The target is the phage XkdN-like tail assembly chaperone protein (TAC) from Paenibacillus aquistagni.

Target sequence: MNRDPRLTLADLVAKKLQKQEKKRKTKDYFVPSLEGNVLIEQPEEAIVLKSMDMMGDGNLTSIVAAYDYLIYNSIAVFRDPELHKEYEIIDPIDIVSALLELNERFQIGEAITKMSGIEDLGNDVKN

Starting nanobody, numbered sequentially along the chain: DVQLQASGGGSVQAGGSLRLSCVASQNFSSVILLGWYRQVPGSQRERVALIIGRNTTYAGSVEGRFTISRDNAKNSIYLQMNNLKPEDSAVYYCRATFSRIYWGQGTQVTVSS

The structures and outcomes described here are a model's predictions, plausible but not confirmed by measurement.

## Round 1: L33F and R95G

Together, L33F and R95G make predicted binding far weaker than in the starting design, our first template. In the template, the binder's L33 in CDR1 rests against the target's V77, D80 and L83, while R95 in CDR3 forms a salt bridge with D80 and touches E82.

The variant cannot be placed reliably on the target. Glycine removes the charged side chain and phenylalanine may crowd a snug site, so either could be responsible. The template stays.

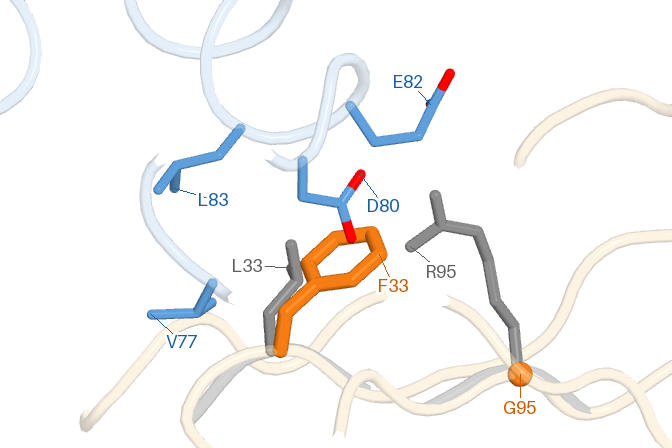
L33F and R95G laid onto the template's pose, with old side chains in gray, new ones in orange and target residues V77, D80, E82 and L83 in blue. These views use one predicted model apiece and draw its polar contacts as dashes; the discussion ignores those that don't recur across predictions.

## Round 2: S30E

With S30E, the binder is predicted to bind the target more loosely. Its S30, in CDR1, hydrogen-bonds to the target's D28 and lies against N37. Glutamate keeps the N37 contact but loses the hydrogen bond, plausibly because a negative side chain is a poor partner for aspartate.

Elsewhere, the binder's T57 gains contact with target E86, and its T97 stops packing against target D80. The mutation is dropped.

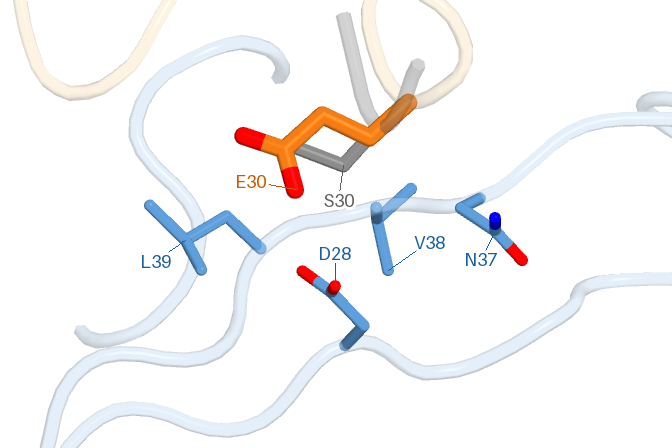
S30E with target residues D28, N37, V38 and L39.

## Round 3: L33F and G53I

The L33F and G53I form of the binder is expected to grip the target far less tightly. The template's L33 meets target V77, D80 and L83, and its G53 in CDR2 just grazes target L34. The variant has no dependable binding position and is discarded.

Both variants carrying L33F have now fared badly, which hints that the ring fits poorly. But swapping a flexible glycine for a branched isoleucine could also distort CDR2.

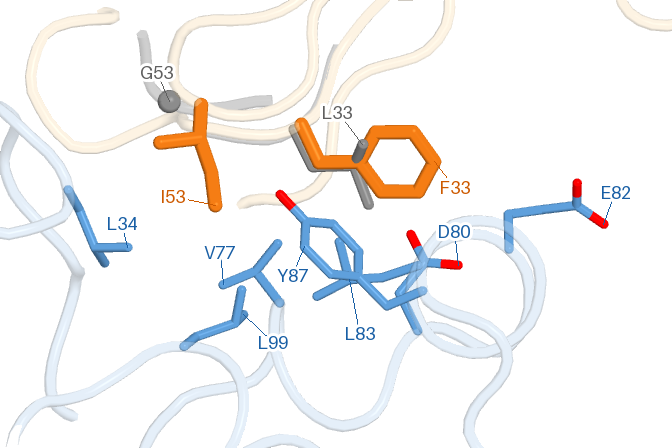
L33F and G53I with target residues including L34, V77, D80 and L83.

## Round 4: I101T

For the I101T variant, the computed binding affinity declines sharply. The binder's I101, in CDR3, leans against the target's D80, and with threonine there the model no longer settles on a complex.

Threonine is branched like isoleucine but smaller and polar. The nonpolar bulk may be needed to shelter the contacts around target D80 or to hold CDR3 in shape. The template keeps I101.

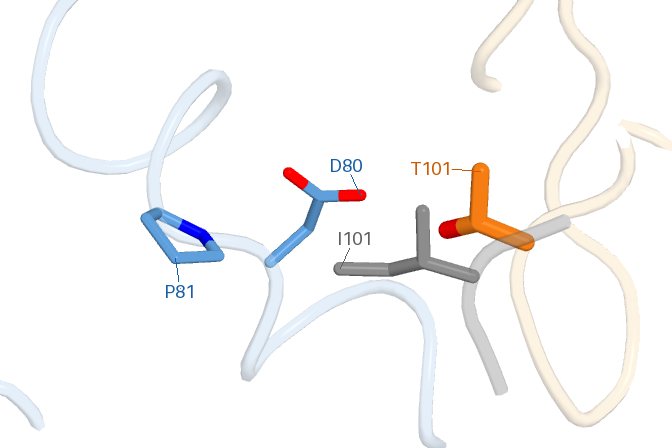
I101T with target residues D80 and P81.

## Round 5: S29G

In the model, the S29G variant binds about as strongly as the template. Serine and glycine at this CDR1 position both only brush the target's N37, so the side chain appears to contribute little. The binder's T97 also loses its packing against target D80, at no evident cost. The template is unchanged.

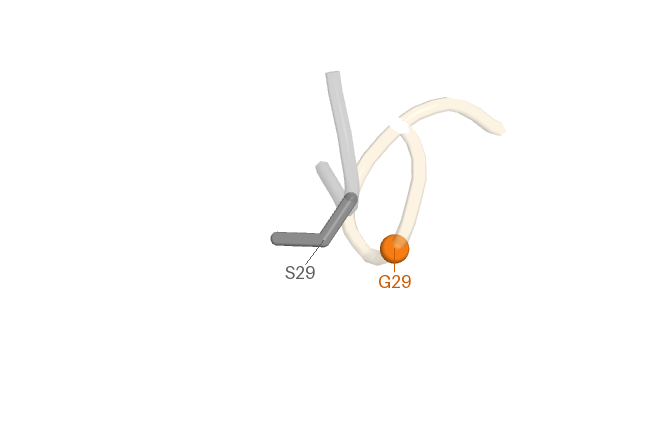
S29G, with no target residue near enough to draw.

## Round 6: F98L

F98L makes predicted binding stronger. The binder's F98, in CDR3, makes only glancing contact with the target's A76, and leucine lightly touches both A76 and V77.

So small a change in contacts does not really explain the gain. One possibility is that a smaller, more flexible hydrophobic side chain sits more comfortably beside this nonpolar patch. F98L is carried forward in the new template.

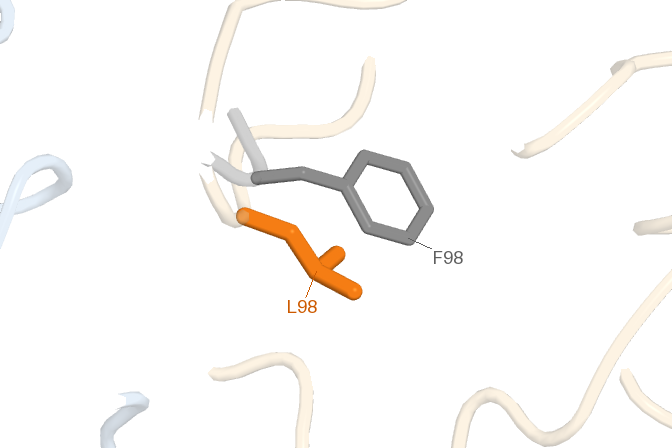
F98L, with no target residue within drawing range.

## Round 7: L50F and L98I

With L50F and L98I, the binder is expected to bind much more loosely. In CDR2, L50 lies against the target's E86, whereas phenylalanine meets E82 instead. In CDR3, isoleucine keeps leucine's faint contacts with target A76 and V77 and also skims L39.

Elsewhere, the binder's R47 loses its packing against target E86, and its I101 against target D80. The larger ring may be nudging the interface out of alignment, though the mutations are not tested separately. Neither is kept.

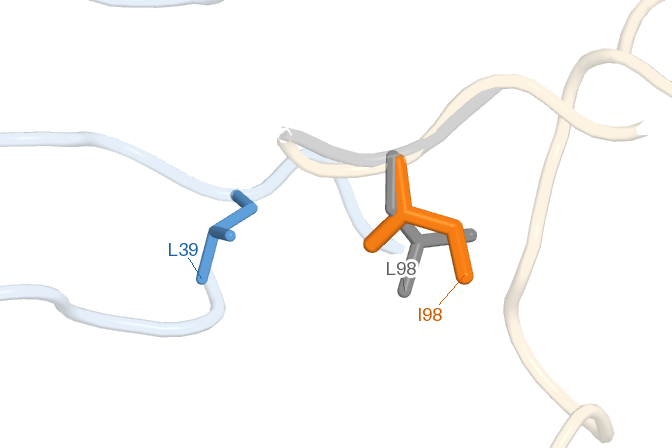
L98I with target residue L39.

## Round 8: R54H and T97K

The R54H and T97K form grips the target far less tightly in the model. The template's R54, in CDR2, makes a backbone-to-backbone hydrogen bond with target L34 and rests against E35. Its T97, in CDR3, nestles against target V77 and D80 and hydrogen-bonds to the latter.

No convincing arrangement emerges for the variant, and it is set aside. Lysine might seem a natural partner for aspartate, but it may be too long for the space threonine fills. The histidine could also contribute.

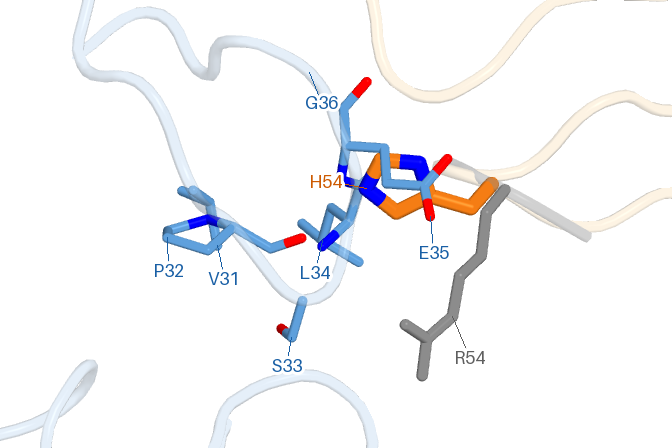
R54H laid onto the template's pose, with target residues V31 through G36.

## Round 9: R54V

For the R54V variant, the predicted affinity holds roughly steady. Valine still lies against the target's E35, although the backbone hydrogen bond to target L34 is gone.

This suggests that neither that bond nor a positive charge is essential at binder position 54. It also casts more suspicion on T97K in the previous round, though histidine need not behave like valine. The template retains R54.

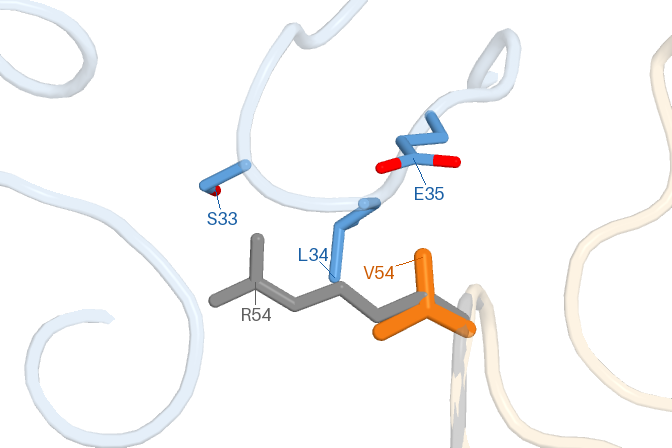
R54V with target residues S33, L34 and E35.

## Round 10: S30R

The S30R variant is computed to bind about as strongly as the template. In the current template, S30 simply sits against the target's N37. Arginine preserves that contact and adds a backbone-to-backbone hydrogen bond with N37, without a clear benefit, so S30 stays.

Arginine is tolerated where glutamate was harmful, which fits the idea that the nearby target D28 disfavors negative charge.

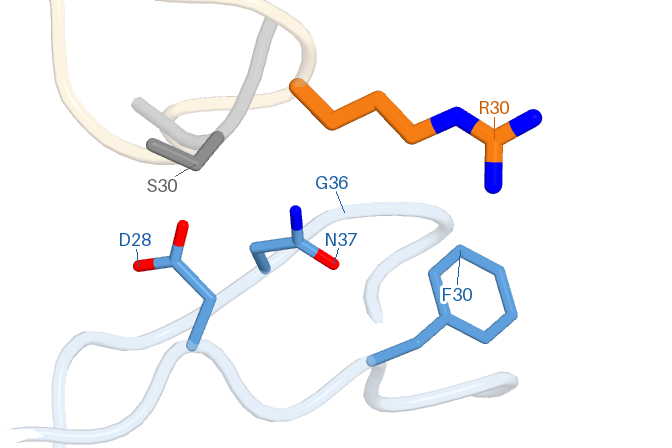
S30R with target residues D28, F30, G36 and N37.

## Round 11: I32L

I32L makes essentially no difference to modelled binding. The binder's I32, in CDR1, fits against the target's L34, G36 and V77, and leucine holds on to L34 and V77 while losing G36. Covering those hydrophobic side chains seems to matter more than the exact branching. I32 remains in the template.

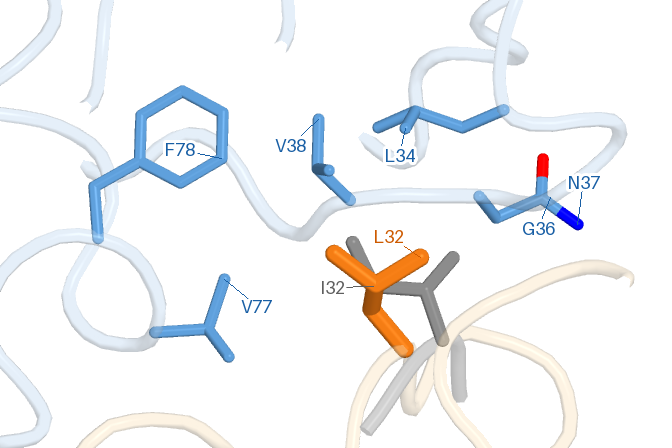
I32L with target residues including L34, G36, V38 and V77.

## Round 12: L33R and R54N

Carrying L33R and R54N, the binder is predicted to bind far more loosely. The template's L33 contacts target V77 and D80, and its R54 engages target L34 and E35. The variant's placement is too uncertain to reveal new contacts, and it is dropped.

Since position 54 tolerates valine, L33R is the likelier culprit, though this is unproven. Even with target D80 nearby, a long charged side chain may be a poor substitute for leucine against V77.

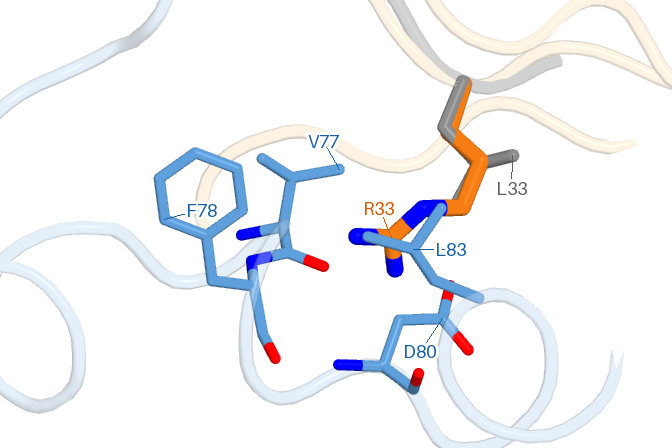
L33R laid onto the template's pose, with target residues V77, F78, D80 and L83.

## Round 13: N55R and S99D

The N55R and S99D form is predicted to grip the target more tightly. In CDR2, N55 hardly reaches the target's Y87, while the longer arginine lies against it and forms a hydrogen bond. In CDR3, S99 skims target L39, E41 and A76, and aspartate puts a negative charge near the equally negative E41.

Chemically, the arginine looks helpful and the aspartate looks like a liability, but no variant separates their effects. Both join F98L in the new template.

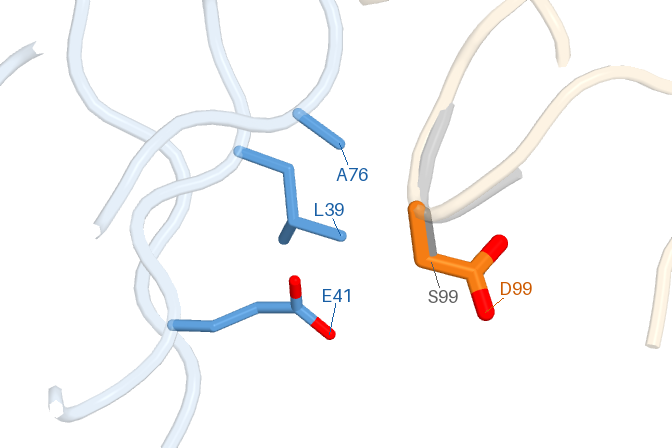
S99D with target residues L39, E41 and A76.

## Round 14: T97E

For the T97E variant, the expected affinity declines steeply. Glutamate still touches the target's V77 and D80, but threonine's hydrogen bond to D80 gives way to a close approach of like charges. The binder's R95 also loses its packing against target E82, and its I101 against target D80.

Repulsion and extra length probably unsettle this whole part of CDR3. The template keeps T97.

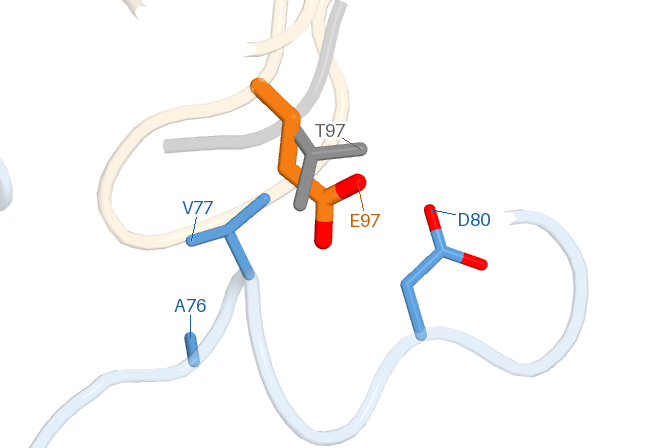
T97E with target residues A76, V77 and D80.

## Round 15: S29Y

As modelled, the S29Y variant binds about as strongly as the template. The binder's S29 now has no consistent contact with the target, and even tyrosine only grazes target N37. With both glycine and tyrosine making little difference, this position seems to lie outside the working interface. S29 stays.

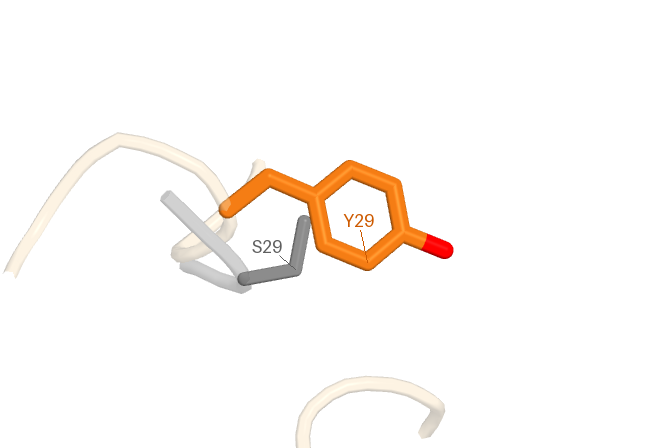
S29Y, with no target residue close enough to show.

## Round 16: I52D and R55W

I52D and R55W make predicted binding much weaker. In the template's CDR2, I52 presses against the target's L83, E86 and Y87, and R55 contacts and hydrogen-bonds to Y87. The model finds no trustworthy fit for the variant, and it is discarded.

Aspartate would replace a hydrophobic contact with a negative charge beside target E86, and tryptophan may not reproduce arginine's hydrogen bond. Either or both could explain the loss.

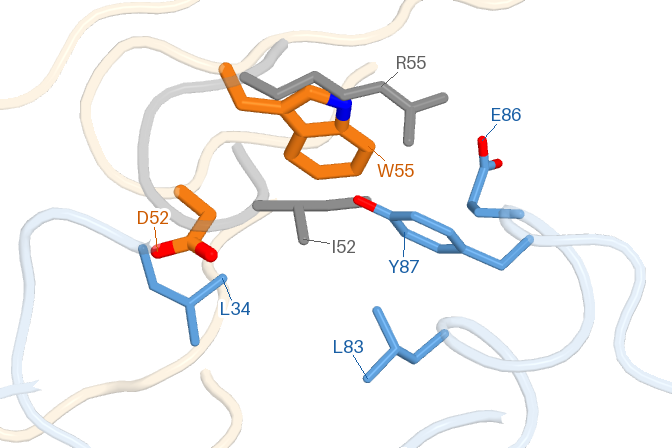
I52D and R55W laid onto the template's pose, with target residues L34, L83, E86 and Y87.

## Round 17: L33T and R54H

With L33T and R54H, the binder is computed to bind far more loosely. In the template, L33 sits against target V77, D80 and L83, while R54 has its backbone hydrogen bond to target L34 and a salt bridge with E35. The variant has no well-defined bound position and is not kept.

Threonine may be too small and polar to stand in for leucine. However, R54H also appears in the poor variant of round 8, so the blame cannot be assigned.

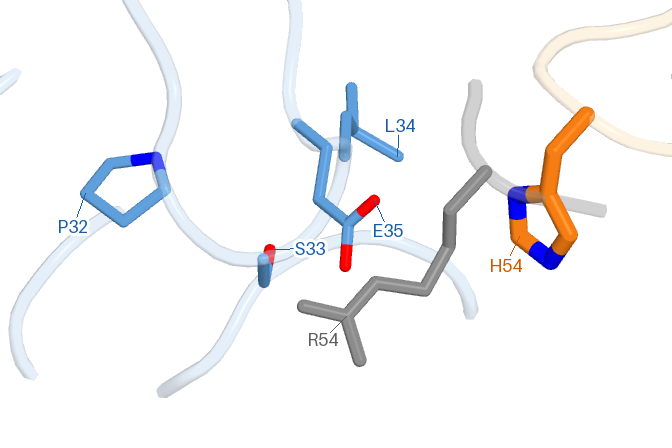
R54H with target residues P32, S33, L34 and E35.

## What this target wants

The best design is the template from round 13, which carries N55R, F98L and S99D and is predicted to bind far more strongly than the starting nanobody.

Final sequence: DVQLQASGGGSVQAGGSLRLSCVASQNFSSVILLGWYRQVPGSQRERVALIIGRRTTYAGSVEGRFTISRDNAKNSIYLQMNNLKPEDSAVYYCRATLDRIYWGQGTQVTVSS

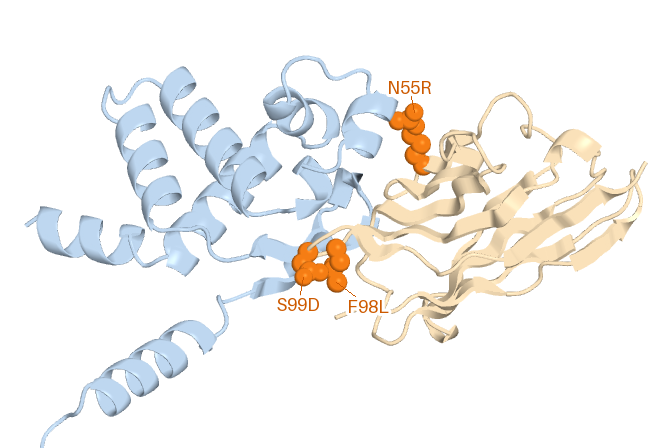
The final complex, with the target in pale blue, the binder in pale orange and the side chains that differ from the start as orange spheres.

The predictions favor a binder that covers the target's nonpolar residues with medium-sized aliphatic side chains. The binder's I32 meets target L34, V38 and V77, its L33 meets V77 and L83, and its I52 meets L83 and Y87. Isoleucine is strongly preferred to threonine at binder position 101. At position 98, leucine is preferred to phenylalanine and ends up against target L39.

The target's acidic residues are best met with positive charges or hydrogen-bond donors. Target D80 pairs with the binder's R95 and T97, target E82 with the framework's Y37, and target E86 with the binder's R47 and T57. Binder R55, which reaches target Y87, is favored in combination with D99. There is more freedom at binder position 29, and S30R, I32L and R54V are each tolerated.

The predictions argue against glutamate at binder positions 30 and 97, near target D28 and D80, although D99 shows that a like charge is not ruled out everywhere. Every variant that replaces the binder's L33, L50, I52 or R95 also fares far worse. Each of those carries a second mutation, so the evidence is less direct, but the predictions favor leaving these residues as they are.